Biochemist: We start from a nanobody against the bacterial UPF0102 protein E6J64_12435, with both chains numbered sequentially.

Target: MSTARQRFGDLGEKAAEELLAGQGYRIVARKHRCPRGEVDLVAEHGDLLVFVEVRTRATSAFGGPEETVGTAKQQRLIRAARDFLARWRGAPRDLRFDVIAVVDAPGGPRVEHFPGAFDTPY

Starting nanobody: QVQLQESGGGLVQAGGSLRLSCVASGRGYRLINAVWFRQAPGKERKFVAAILLSYASYAESVKGRFTISRDNAKNTVHLQMNSLKPEDTAVYYCHSLDLSTGQSYWGKGTQVTVSS

How does it sit?

Structural biologist: Mostly along a helical stretch of the target. The binder's N33, V35, L97 and L99 gather around target F8, and framework F47 rests on target R7. In CDR2, L52 and Y55 cover target L11, while L53 joins CDR1's I32 at target P109, on the strands. All structures and binding changes here reflect a prediction model's assessment of each variant, not measurements.

Biochemist: The first round pairs Y55L with L99F. What do those positions touch?

Structural biologist: Y55 lies across the target's L11, K14, A15 and E18, and L99, in CDR3, meets its F8 and T56. The pair is computed to be unfavorable. F99 adds target R57, but L55 loses K14 and E18, so leucine may be too short to span that helix face.

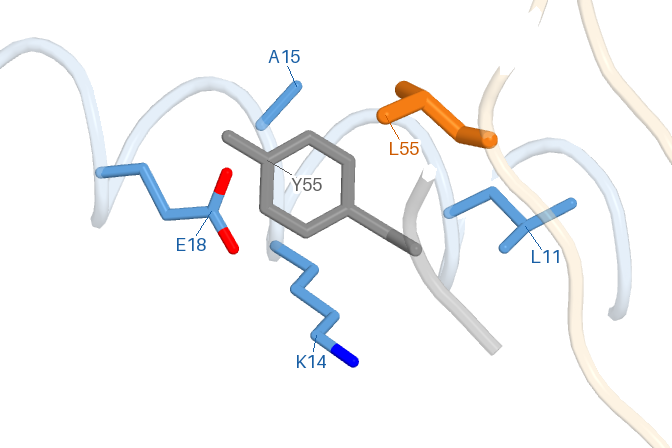
Y55L beside target L11, K14, A15 and E18, with the old side chain gray, the new one orange and target residues blue. Throughout, dashed lines are the polar contacts of just the one model drawn; some don't hold up in repeat predictions, and the text doesn't count them.

Biochemist: Back on the starting design, what about A34I with L53A?

Structural biologist: A34, in CDR1, only grazes target F8, while L53 rests on target V102, P109 and R110. The computed effect is neutral, so the start remains the running best. I34 stays marginal and A53 loses V102. Y55 trades target K14 and E18 for V111, and binder I32 and R70 gain contacts, which may compensate.

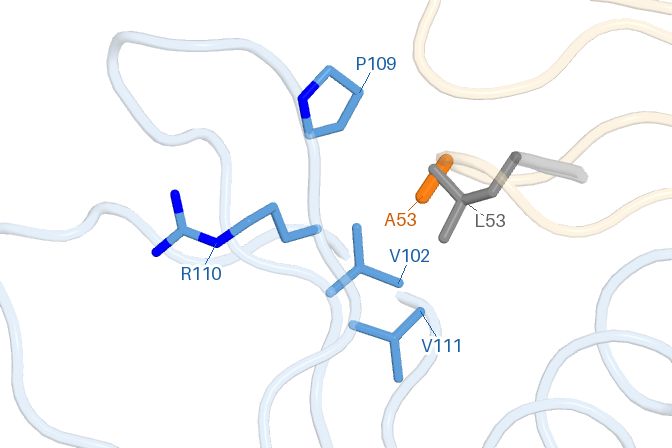
L53A with target V102, P109, R110 and V111.

Biochemist: Next come Y55I, A56T and L97F.

Structural biologist: Y55 spans the helix, binder A56 makes a backbone hydrogen bond to target K14, and L97 sits against target R5 and F8. Together they are computed to be strongly unfavorable. No reliable pose emerges, so I can't separate the swaps, though β-branched side chains at 55 and 56 might fit poorly against the helix.

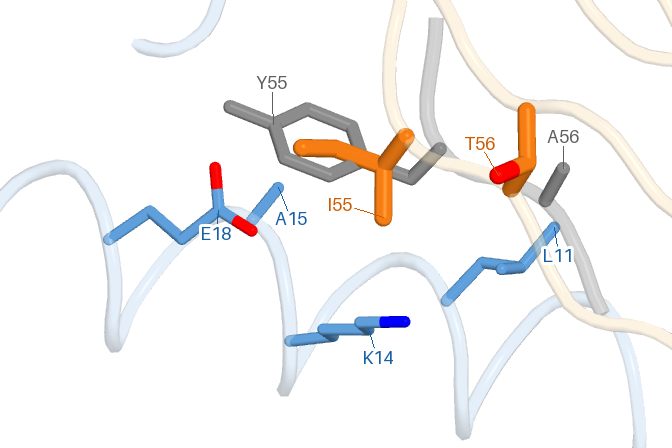
Y55I and A56T near target L11, K14, A15 and E18.

Biochemist: And L52D with Y55G?

Structural biologist: L52 touches target L11 and V102, and Y55 shares L11. This is computed to be very unfavorable, with no dependable placement. Putting a carboxylate beside nonpolar residues while removing the tyrosine ring would plausibly undo the hydrophobic cover over L11.

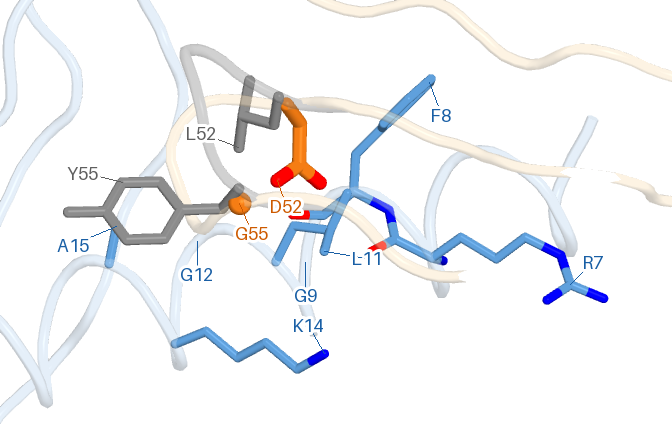
L52D and Y55G laid onto the earlier pose, near target F8, L11, K14 and A15.

Biochemist: How do V35M and L53Q fare?

Structural biologist: V35 nestles against target A4 and F8, and L53 lies on the strands around target P109. The combination is computed to be heavily unfavorable, leaving the pose uncertain. Methionine may crowd the helix, or glutamine may bury a polar group with no partner.

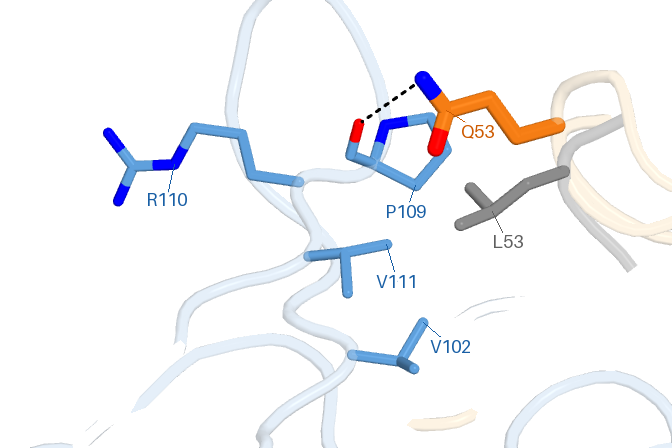
L53Q with target V102, P109, R110 and V111.

Biochemist: Now two swaps in CDR3, H95F and G102N.

Structural biologist: H95 just brushes target A4, and G102 just brushes target R5. These are computed to be favorable, and the variant becomes the running best. F95 settles onto A4, and N102 hydrogen-bonds to R5. A nonpolar ring suits alanine's methyl group and an amide can accept a bond from arginine, so either could contribute.

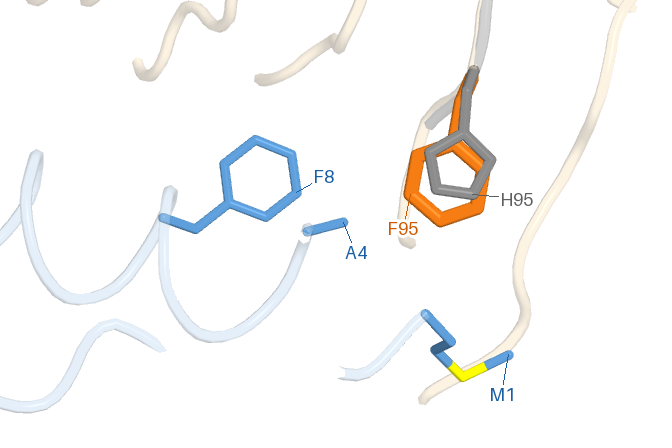
H95F with target M1, A4 and F8.

Biochemist: From that design, what about L52N with N102G?

Structural biologist: L52 here contacts target F8, L11 and T56, and N102 holds its bond to target R5. The result is computed to be sharply unfavorable, without a trustworthy pose. The starting design docks with glycine at 102, so I suspect the polar asparagine at 52, in a largely hydrophobic spot.

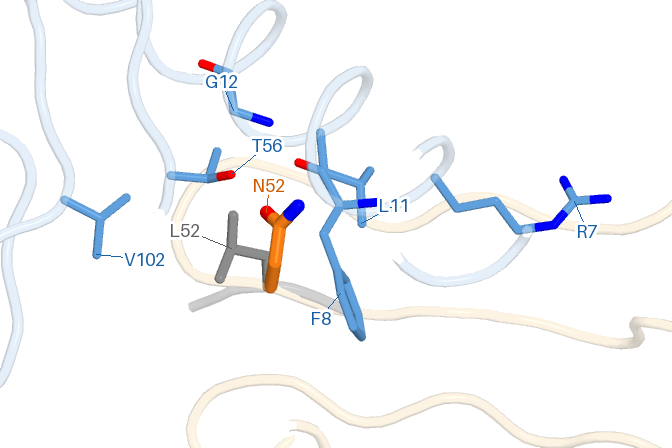
L52N laid onto the earlier pose, near target F8, L11, T56 and V102.

Biochemist: Then F95R and S104F, both in CDR3?

Structural biologist: F95 rests on target A4, and S104 scarcely reaches target M1. This pair is computed to be strongly unfavorable, and the binder finds no clear position. Arginine would bring positive charge to a helix already carrying R5 and R7, though the bulk at 104 could also matter.

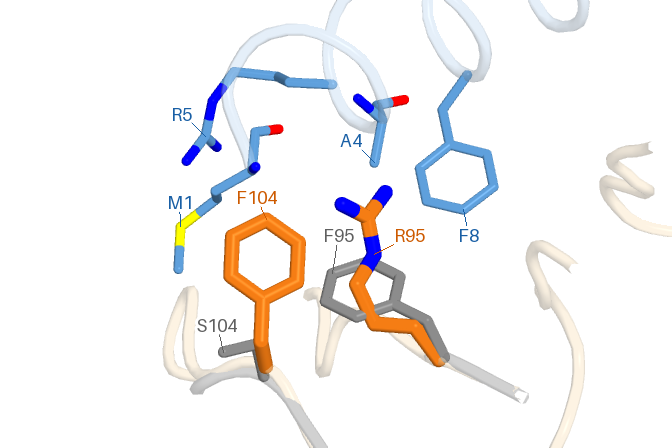
F95R and S104F laid onto the earlier pose, with target M1, A4, R5 and F8.

Biochemist: Suppose S104F comes with F95L instead.

Structural biologist: The same contacts with target M1 and A4 are at stake. It is computed to be unfavorable, though less severely. L95 meets M1 in place of A4, F104 spreads over M1, A4 and R5, and binder L99 reaches target A58. Only position 95 differs from the previous round, so leucine is better tolerated there than arginine. The added packing brings no net benefit, perhaps because 95 leaves A4.

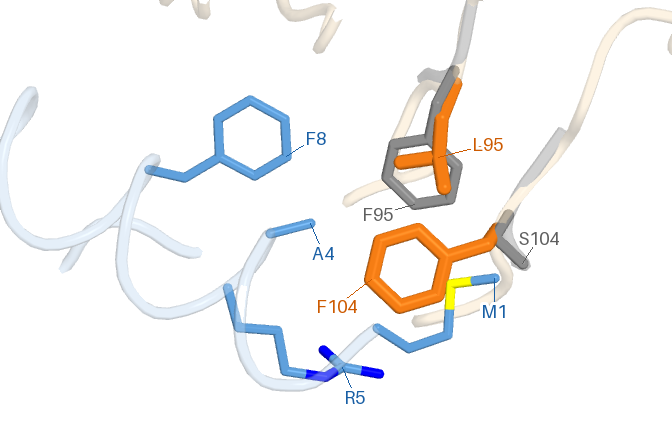
S104F and F95L with target M1, A4, R5 and F8.

Biochemist: What happens with Y55D and F95E?

Structural biologist: In the running best, Y55 both covers the helix and hydrogen-bonds to target E18, while F95 sits on target A4. The two acids are computed to be unfavorable. E95 still touches A4, but D55 packs only against target A15 and brings its negative charge close to E18, a likely repulsion. Binder N102 also loses its bond to target R5.

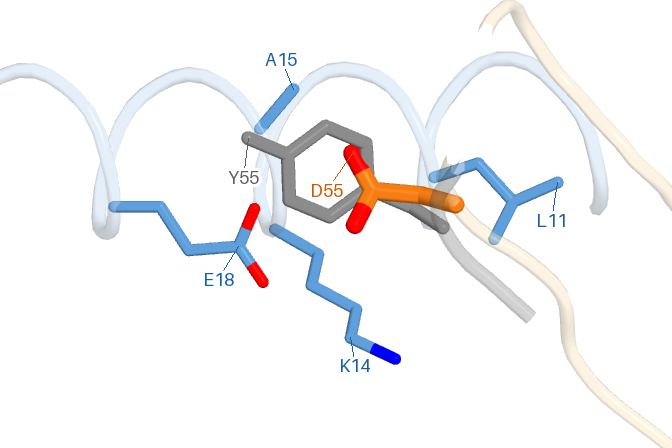
Y55D with target L11, K14, A15 and E18.

Biochemist: Next are L99I, N102G and S104D.

Structural biologist: L99 leans on target T56, N102 bonds to target R5, and S104 is barely within reach of target M1. The trio is computed to be favorable and becomes the running best. I99 contacts target R57 and V102 and forms a backbone-to-backbone hydrogen bond with target A58. Binder G102 holds R5 through a backbone hydrogen bond, and binder D104 makes a salt bridge to it. Charge pairing and a better seated loop probably help, though no swap is isolated.

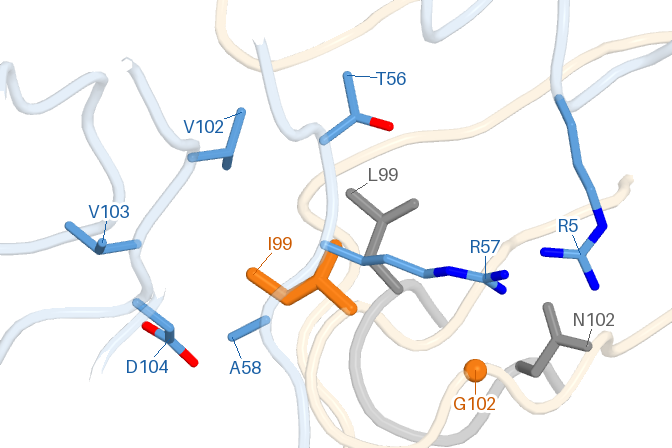
L99I and N102G with target R5, T56, R57, A58 and V102.

Biochemist: Building on that, how about L53P and Y55L?

Structural biologist: L53 still lies on target V102, P109 and R110, and Y55 on the helix with its bond to target E18. These are computed to be very unfavorable, with no convincing pose. Proline could distort CDR2, and leucine has no hydroxyl to offer E18.

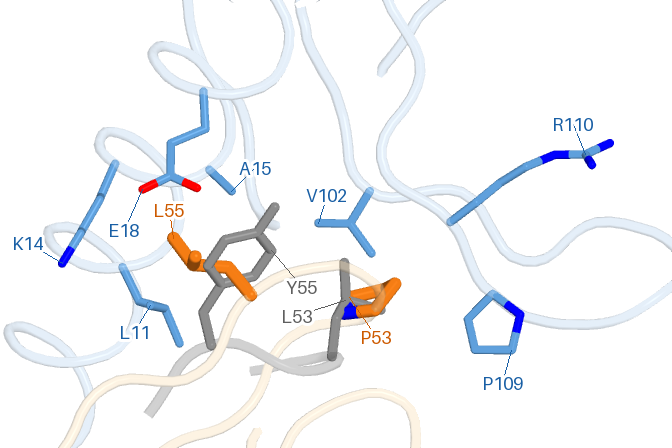
Y55L and L53P with target L11, K14, A15, E18, V102, P109 and R110.

Biochemist: And L97Y with G102E?

Structural biologist: L97 presses against target R5 and F8, and G102 has its backbone bond to R5. The change is computed to be strongly unfavorable. Y97 keeps both neighbors, but E102 hardly meets R5 despite their opposite charges. Binder I32, V35 and L52 each lose a contact, suggesting that the larger side chains unsettle the wider interface.

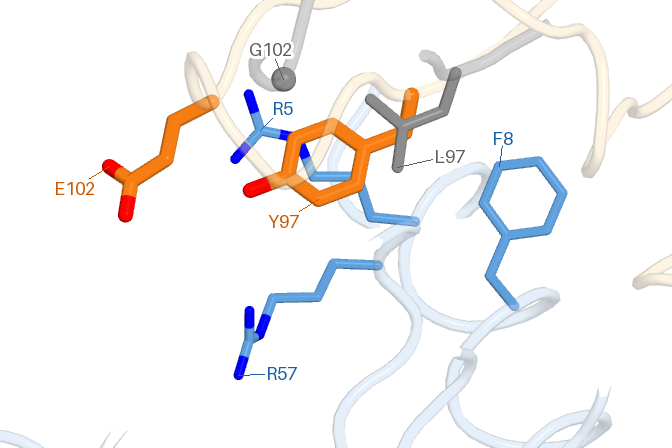
L97Y and G102E with target R5, F8 and R57.

Biochemist: What of L53T, Y55S and L97F together?

Structural biologist: Those positions cover, respectively, the target's strands at P109, its helix from L11 to E18, and its R5 and F8. The set is computed to be heavily unfavorable, and its placement is unresolved. Two side chains become smaller and more polar while another grows, so lost packing and crowding are both possible.

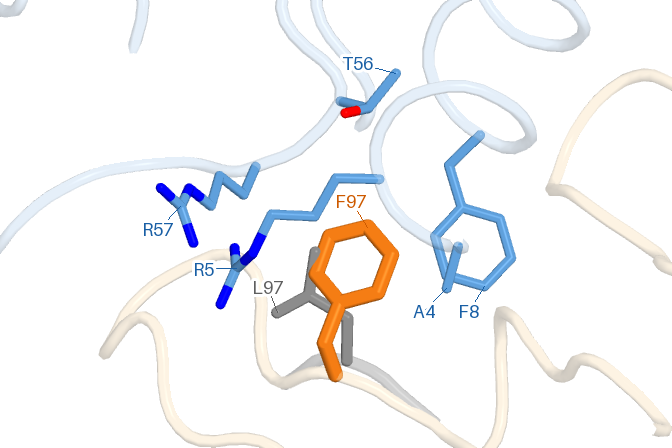
L97F laid onto the earlier pose, with target A4, R5, F8, T56 and R57.

Biochemist: Now V35A, L53Y and Y55L.

Structural biologist: V35 touches target A4 and F8, L53 the strands, and Y55 the helix through to target E18. This is computed to be unfavorable. The binder shifts, with Y53 hydrogen-bonding to the backbone of target R57 and V102, and binder R70 pairing with target D104. However, A35 loses A4, L55 retains only L11 on the helix while reaching target P109, and binder I32 leaves the strands. The new bonds apparently don't repay the lost packing.

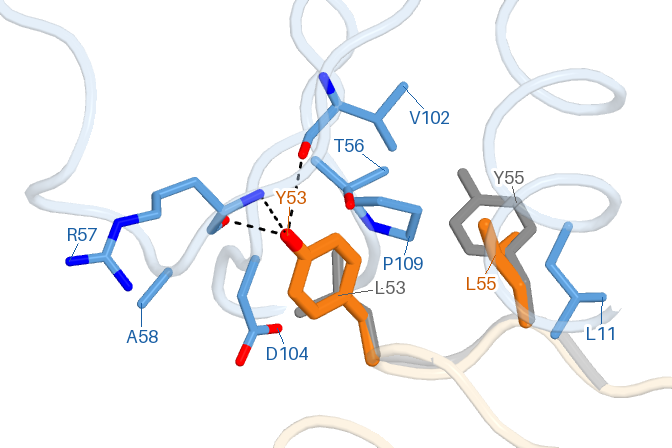
L53Y and Y55L, with the old binder laid onto the new pose, near target L11, R57, V102, D104 and P109.

Biochemist: How about S57R, S100T and G102N?

Structural biologist: Binder S57 skims target L11, S100 skims target A58 and T59, and G102 bonds to target R5. The computed outcome is essentially unchanged, so the running best stands. Binder R57 forms a salt bridge with target D10, and T100 remains peripheral. N102 keeps the backbone bond to R5 and adds hydrogen bonds to target R57 and the backbone of A58. The contacts don't explain why nothing is gained.

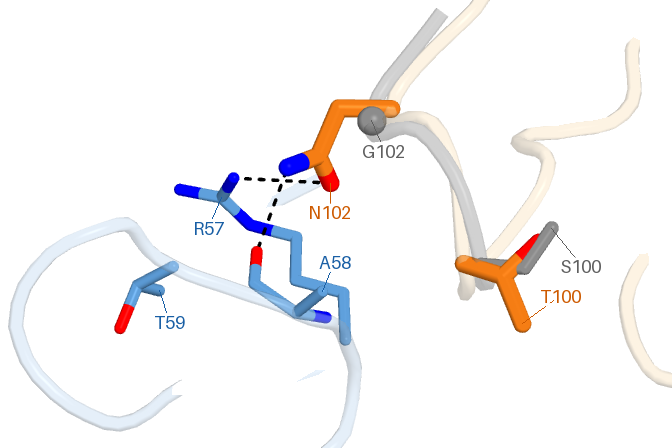
G102N and S100T with target R57, A58 and T59.

Biochemist: Then I51H, Y55W and I99L?

Structural biologist: I51, in CDR2, only edges up to target F8 and L11. Y55 bonds to target E18, and I99 lies along the target loop at R57 and A58. The three are computed to be sharply unfavorable, and no pose is credible. Leucine at 99 docks in earlier designs, so suspicion falls more on the larger tryptophan, or on histidine disturbing CDR2.

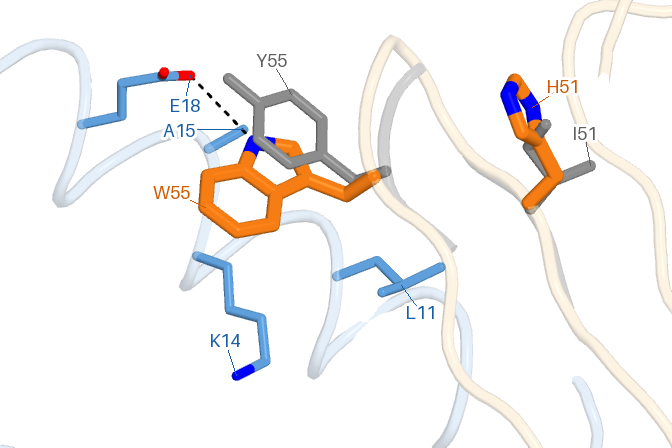
Y55W and I51H near target L11, K14, A15 and E18.

Biochemist: And I32F with I99R?

Structural biologist: I32 rests on target D104 and P109, while I99 touches target R57 and V102 and bonds to the backbone of target A58. The pair is computed to be unfavorable. F32 adds target G108, and R99 makes a salt bridge with target D104 and a hydrogen bond to the backbone of target T56. Isoleucine's packing and its bond to A58 are lost, and may be worth more.

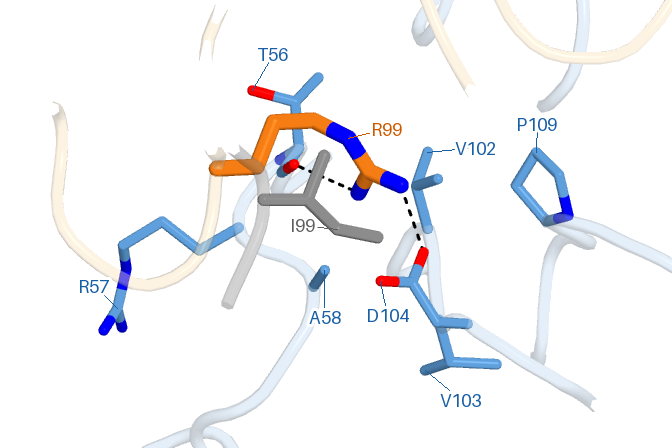
I99R with target T56, R57, A58, V102 and D104.

Biochemist: Which design comes out best overall?

Structural biologist: The one carrying H95F, L99I and S104D, with position 102 back at glycine. Its predicted binding is far better than the start's, though the modelled interface is only moderately confident.

Final nanobody: QVQLQESGGGLVQAGGSLRLSCVASGRGYRLINAVWFRQAPGKERKFVAAILLSYASYAESVKGRFTISRDNAKNTVHLQMNSLKPEDTAVYYCFSLDISTGQDYWGKGTQVTVSS

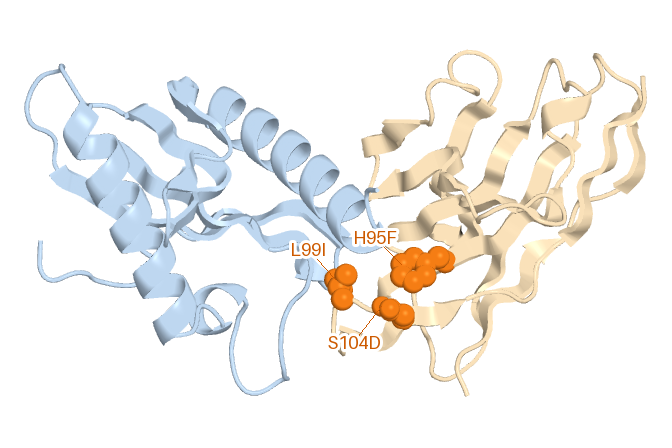
The final complex, with the target pale blue, the binder pale orange and side chains that differ from the start as orange spheres.

Biochemist: So what does this target want from a binder?

Structural biologist: The predictions favor a hydrophobic center, with binder V35, F95 and L97 around target A4 and F8, and L52 over target L11. They favor tyrosine at 55, spanning the helix and bonding to target E18. Every variant replacing it does worse, although each carries other swaps too. Binder I32 and L53 supply nonpolar cover at target P109, with alanine tolerated at 53 alongside A34I.

In CDR3, they favor isoleucine at 99 against the target's loop, glycine or asparagine at 102, and aspartate at 104 to pair with target R5. Allowing that the swaps come in groups, they argue against polar residues at 52, charges at 95, aromatics at 97 and an acid at 55 facing target E18. Extra hydrogen bonds and salt bridges bring no predicted gain in the variants that give up established packing.